# Editing a minibinder for a ribosome recycling factor domain

The target is a ribosome recycling factor domain-containing protein from Candidatus Yanofskybacteria.

Target sequence: MVEDLRVDYMGSKLRVKELAGITTPEPRVLHIQPWDKNAIQVIEKAIKDSSLGLNPATDSTGIRLTIPPLTEERRKEFIKLLGQKIEEGRIKTRQTREDVLKKVQNEIKAKTAREDDLRLAKDEIQKIIDDYNKKFDDLYKKKEQELMQ

Starting binder sequence: NYESLKNIAFYIKALKAWAQYILEMLENGNLDGGLAPLYFDKKHIVIDGKLEGKWKVLYKKQGADDFETVAEFDDEDEAKEEFEKKIEEVKKQ

In silico complex, binder last:
Amino acid sequence: MVEDLRVDYMGSKLRVKELAGITTPEPRVLHIQPWDKNAIQVIEKAIKDSSLGLNPATDSTGIRLTIPPLTEERRKEFIKLLGQKIEEGRIKTRQTREDVLKKVQNEIKAKTAREDDLRLAKDEIQKIIDDYNKKFDDLYKKKEQELMQ
Amino acid sequence: NYESLKNIAFYIKALKAWAQYILEMLENGNLDGGLAPLYFDKKHIVIDGKLEGKWKVLYKKQGADDFETVAEFDDEDEAKEEFEKKIEEVKKQ
């Protein structure tokens, strides 16, 4: 996130990780040590101007960031986005199922496979879909539980 | 016949591999890009997805044991271009 933030340094757009070493001296604390101390102010300003909501503290060696705990609003936004992505995945999975079945039907039409092969394929495909839909449900529940606590 | 059963198994493998890739992408919190595009035919599977902070184009030929990484990118659009290029390449085979 911060490491991928783009900064205009000497006329070039570079990511923070290309300009600095990033360490975690404490939980929820990032320390950014630019290889060029002239980049400190540019990086600090880029962080302040970003929508990351971070408040950098600059010293002689670099920039210190304290990462606040997630707010309830941010937690709800993540869960909502995760839910939307999971639903997109379910739609795409149904489309892929139809593509697979169509290709299986073509094997039967060419008389190189039999109707029993189609039945077995349908059963196995449905088993896979049911398994992954449950895994998607479990992922959503796990993330909701972790973030709402 | 045997060849047709191999093709059917390969199509099912494509679905399973793709579903697993989606699950892993979501588990890692990669929610800011598109879902993993999938291409497959009787001989080839191509997947474009984000893992470990990189967009990867993955390829598997029927009969191969594992997917191979064709390319990795930081940028989603570059990966999509390589995905389409790989598809055009395999269609000529």

All structures and effects described here are a model's predictions, plausible but untested by experiment.

## Histidine in place of Phe40

What happens with histidine in place of Phe40, on the binder's first strand?

Prediction: The edit is expected to reduce affinity. Phenylalanine rests against the target's Asp99, Val100 and Lys103. Histidine hydrogen-bonds to Lys103 but loses Asp99, suggesting that polar bonding does not repay the loss of the larger, nonpolar ring. The starting design remains the template, the best design so far.

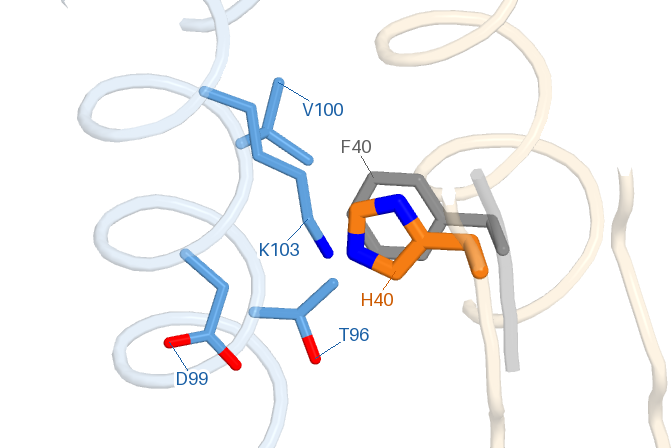
Histidine (orange) in place of Phe40 (gray), with target residues Thr96, Asp99, Val100 and Lys103 (blue). Only one of the repeated predictions is pictured each time, with dashes for its possible hydrogen bonds; the text follows the consensus of the predictions, so the two can differ.

## Threonine in place of Leu38

On the same strand, how does a candidate with threonine in place of Leu38 fare?

Prediction: It is strongly disfavored by the calculation. Leucine only grazes the target's Thr96, and threonine makes no lasting target contact. So small a difference does not explain so large a penalty. Leu38 stays.

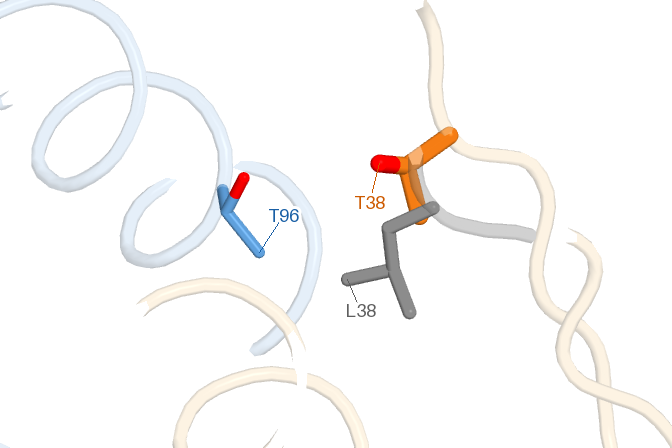
Threonine in place of Leu38, with the target's Thr96.

## Glutamine in place of Gly34

What does glutamine in place of Gly34 do in a binder loop?

Prediction: It is predicted to strengthen binding. Glycine brushes the target's Lys85, while glutamine has no steady partner on the target. Elsewhere, binder Tyr11 settles against target Glu107, and binder Trp18 against target Thr96, so the benefit may be indirect. This candidate becomes the template.

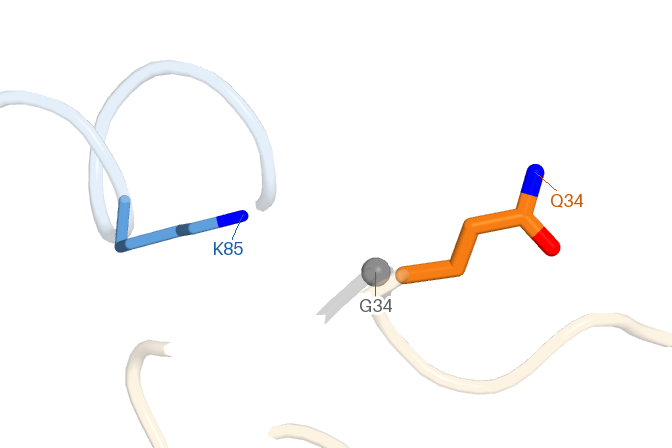
Glutamine in place of Gly34, with the target's Lys85.

## Phenylalanine in place of Ile8

Moving to the binder's first helix, what follows from phenylalanine in place of Ile8?

Prediction: Predicted binding is reduced. Isoleucine contacts the target's Val104, and phenylalanine also reaches Glu107, Ala113 and Asp117. However, the binder's Asn7 and Tyr11 lose their packing against Glu107. The ring may gain its contacts by crowding its neighbors, and the template keeps Ile8.

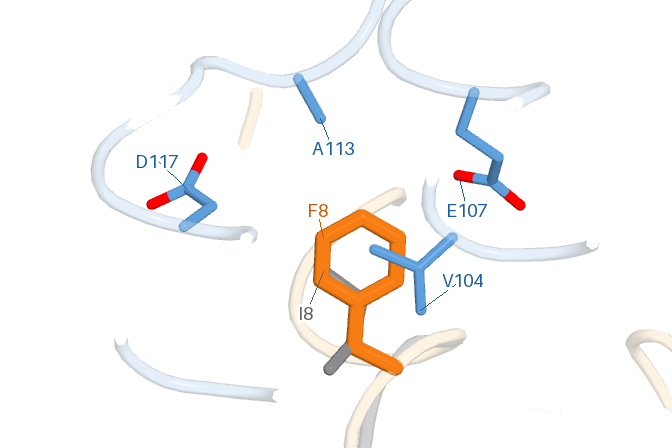
Phenylalanine in place of Ile8, the old binder overlaid on the new pose, with target Val104, Glu107, Ala113 and Asp117.

## Arginine in place of Leu15

What about arginine in place of Leu15, midway along that helix?

Prediction: This edit is predicted to weaken binding greatly. Leucine nestles among the target's Thr96, Ile125, Ile128 and Ile129, whereas the arginine candidate cannot be placed reliably on the target. A long, charged side chain probably suits this largely nonpolar patch poorly. Leu15 is retained.

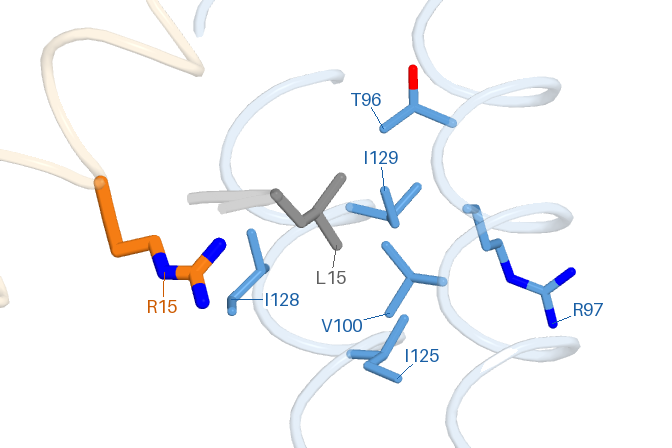
Arginine in place of Leu15, overlaid on the earlier pose, with target residues including Thr96, Ile125, Ile128 and Ile129.

## Arginine in place of Tyr11

One helical turn earlier, what is the effect of arginine in place of Tyr11?

Prediction: It is expected to reduce affinity sharply. Tyrosine lies against the target's Lys103 and Glu107 and hydrogen-bonds to the latter. Arginine contacts target Val100 and Lys103 and forms a salt bridge with Glu107, but binder Asn7 loses both its hydrogen bond and its packing there. The charge pair apparently cannot replace the aromatic ring and the surrounding network, so Tyr11 stays.

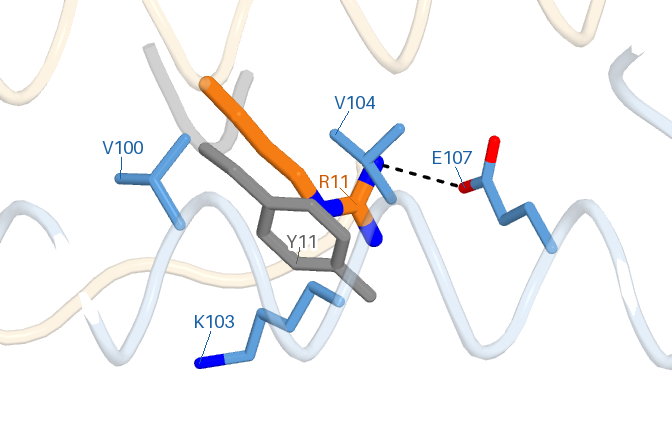
Arginine in place of Tyr11, with target Val100, Lys103, Val104 and Glu107.

## Lysine in place of Leu15

Back in the middle of the helix, how does lysine in place of Leu15 compare with the template?

Prediction: Predicted binding is greatly reduced. Leucine's fit against target Thr96, Ile125, Ile128 and Ile129 gives way to an uncertain binding arrangement. As with arginine, the likely cost is burying a positive charge beside isoleucines. The edit is dropped.

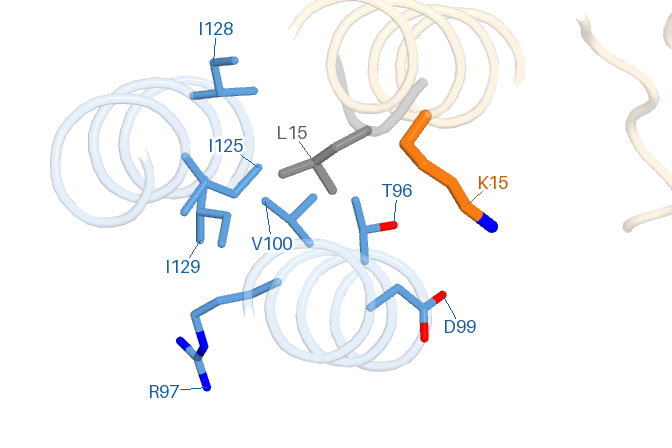
Lysine in place of Leu15, with target residues including Thr96, Ile125, Ile128 and Ile129.

## Histidine in place of Trp18

What comes of histidine in place of Trp18, a turn farther along the helix?

Prediction: The edit is expected to enhance affinity. Tryptophan leans on the target's Lys92, Thr93 and Thr96. Histidine gives up Thr93 but adds a hydrogen bond to Thr96, and a smaller, polar ring may better suit this polar surface. Binder Leu15 and Leu38 also gain packing against target Arg97 and Thr96, respectively, though binder Tyr11 loses its packing against target Glu107. His18 joins Gln34 in the template.

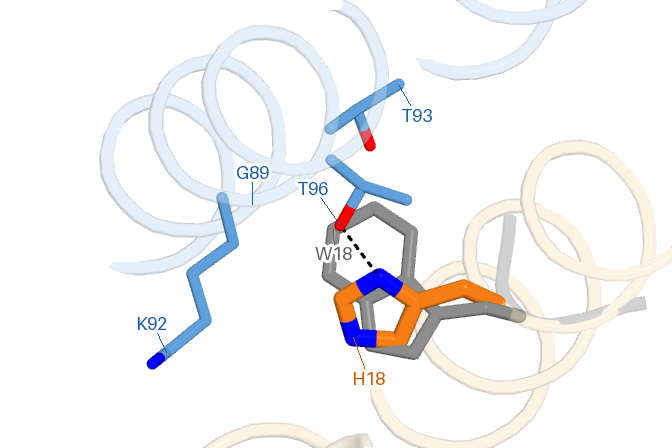
Histidine in place of Trp18, with target Gly89, Lys92, Thr93 and Thr96.

## Asparagine in place of His18

At the same position, what does asparagine in place of His18 do?

Prediction: Predicted binding is essentially unchanged. Asparagine loses histidine's packing against target Lys92 and Thr96 but preserves the hydrogen bond to Thr96, while binder Ile22 picks up Lys92. A compact hydrogen-bonding group may matter more here than a ring. The template keeps His18.

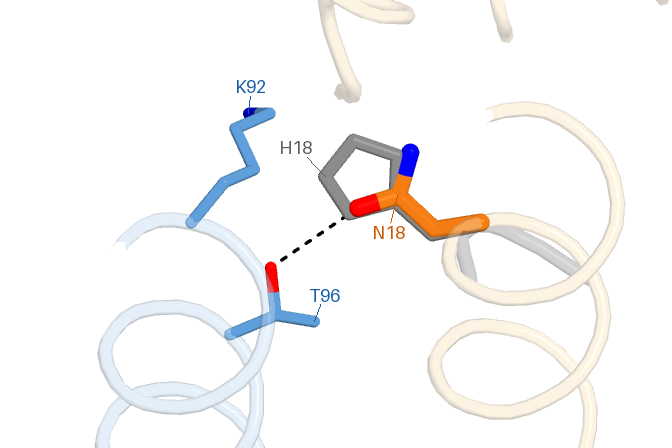
Asparagine in place of His18, with target Lys92 and Thr96.

## Tyrosine in place of Leu31

In the loop after the helix, how does tyrosine in place of Leu31 fare?

Prediction: It is neither favored nor disfavored by the calculation. Leucine touches the target's Phe78, Leu81, Leu82 and Lys85. Tyrosine retains Leu82 and Lys85 and adds a backbone hydrogen bond to Lys85, perhaps offsetting the lost nonpolar contact. Leu31 remains.

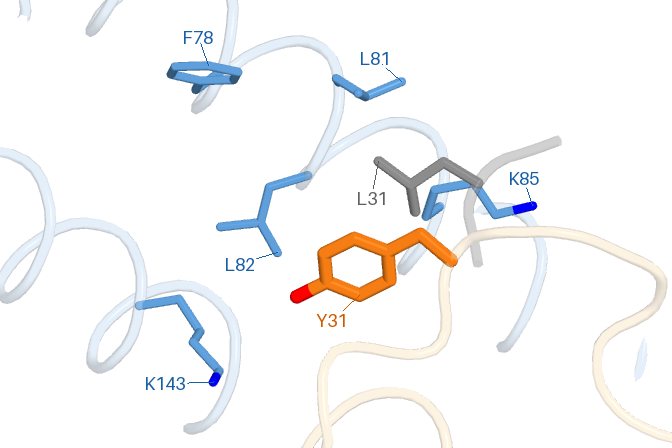
Tyrosine in place of Leu31, with target Phe78, Leu81, Leu82, Lys85 and Lys143.

## Serine in place of Asn1

What happens at the binder's amino terminus with serine in place of Asn1?

Prediction: Expected affinity stays about the same. Both residues form a backbone-to-backbone hydrogen bond with the target's Thr112. Serine also bonds to that backbone through its side chain, which may be worth little at a mobile chain end. The edit is not carried forward.

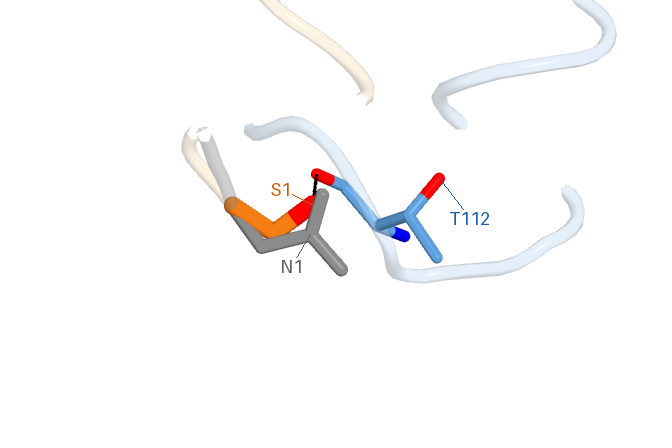
Serine in place of Asn1, with the target's Thr112.

## Serine in place of Ala19

Within the first helix, what is the result of serine in place of Ala19?

Prediction: Predicted binding holds roughly level. Either residue sits against the target's Tyr132, although with serine, binder His18 loses its packing against target Thr96. The added hydroxyl seems tolerated but finds no hydrogen bond on the target. Ala19 stays.

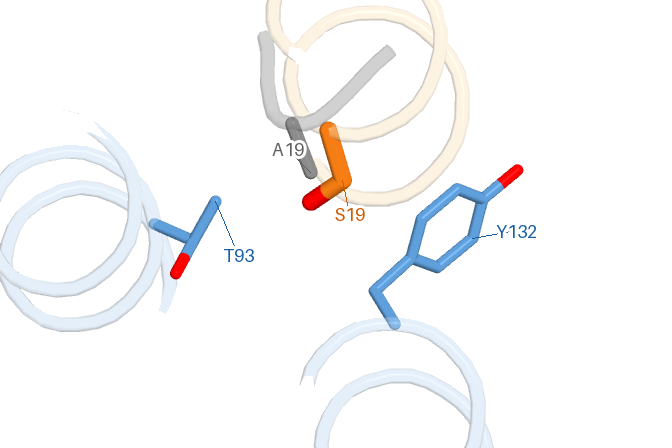
Serine in place of Ala19, with target Thr93 and Tyr132.

## Glutamine in place of Leu15

What should we expect from glutamine in place of Leu15, at the center of the helix?

Prediction: Predicted binding is about unchanged. Glutamine keeps leucine's contacts with target Thr96, Arg97 and Ile125, loses Ile128 and Ile129, and hydrogen-bonds to the target backbone at Thr93 and Arg97. Packing also lapses between binder Leu5 and target Asp117, and between binder His18 and target Thr96.

Compared with arginine and lysine, this suggests that the site accepts an uncharged polar group that finds bonding partners. The template still carries Leu15.

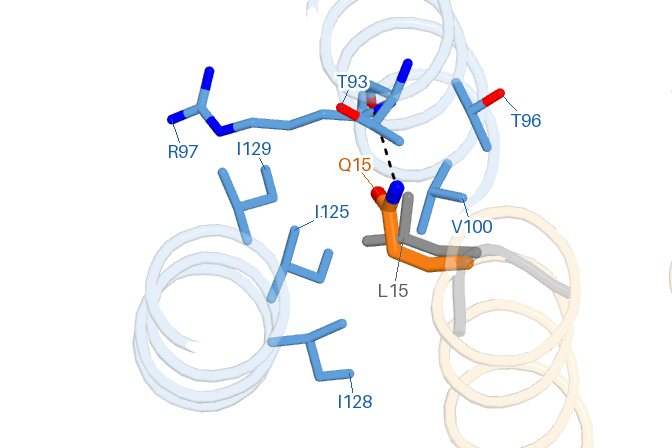
Glutamine in place of Leu15, with target residues including Thr93, Thr96, Arg97 and Ile125.

## Leucine in place of Ile12

How does the first helix respond to leucine in place of Ile12?

Prediction: The calculation shows no clear preference. Isoleucine meets the target's Ala121, Glu124 and Ile125, and leucine keeps all but Ala121. Their matching size and nonpolar character probably matter more than where they branch. Ile12 is kept.

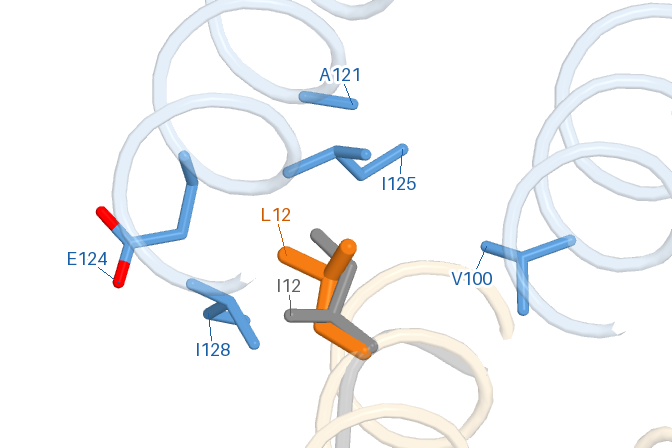
Leucine in place of Ile12, with target Val100, Ala121, Glu124, Ile125 and Ile128.

## Valine in place of Leu23

Toward the far end of that helix, what does valine in place of Leu23 do?

Prediction: It is expected to leave affinity much as it is. The shorter valine retains the target's Tyr132 and Phe136 but loses Lys135, while binder Leu26 gains contact with target Leu139. Covering the aromatic residues may be enough here. Leu23 stays.

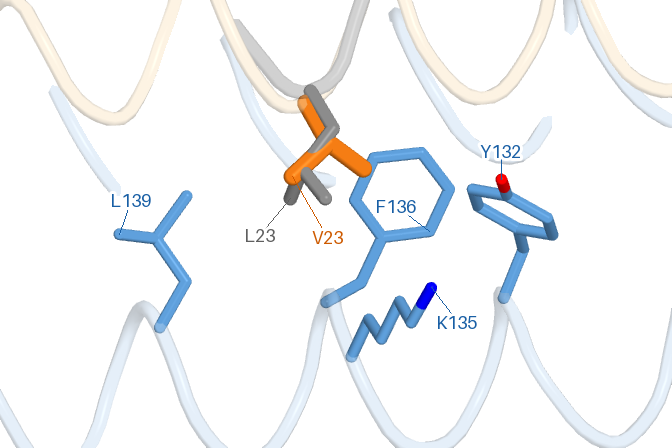
Valine in place of Leu23, with target Tyr132, Lys135, Phe136 and Leu139.

## The resulting design

The best design carries glutamine in place of Gly34 and histidine in place of Trp18. Its predicted binding is greatly improved over the start, and its interface is modelled with confidence.

Final binder sequence: NYESLKNIAFYIKALKAHAQYILEMLENGNLDGQLAPLYFDKKHIVIDGKLEGKWKVLYKKQGADDFETVAEFDDEDEAKEEFEKKIEEVKKQ

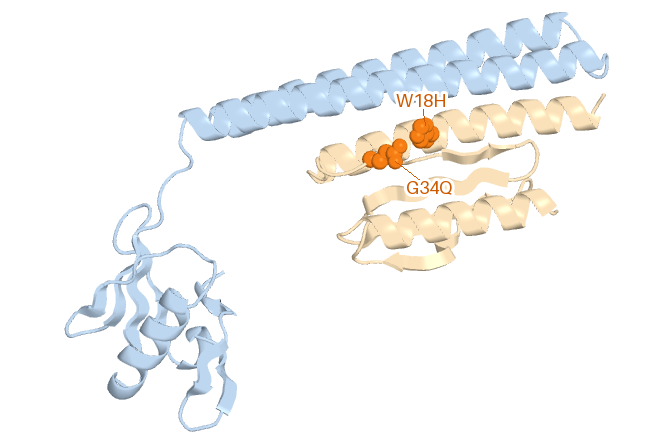
The final complex, with the target pale blue, the binder pale orange, and the Gln34 and His18 side chains as orange spheres.

## What does this target want from a binder?

The predictions favor a helix that lays a mostly nonpolar face along the target's helices. Binder Ile8 meets target Val104, binder Ile12 and Leu15 cover the patch around target Ile125, and binder Ala19, Ile22, Leu23 and Leu26 cover the region of target Tyr132 and Phe136. Modest edits at binder positions 12, 19 and 23 are tolerated, and position 15 accepts leucine or uncharged glutamine.

Among the polar contacts, the predictions favor keeping binder Ser4, Asn7 and Tyr11 hydrogen-bonded to target Glu107. At binder position 18, they prefer a compact partner for target Thr96, either histidine or asparagine. Beyond the helix, they favor glutamine over glycine at 34, leucine over threonine at 38 and phenylalanine over histidine at 40, while either leucine or tyrosine serves at 31.

They disfavor positive charge at binder position 15, arginine at 11 and a bulky ring at 8. An added contact or salt bridge is no guarantee of better predicted binding, particularly when neighboring residues lose their hold on the target's Glu107.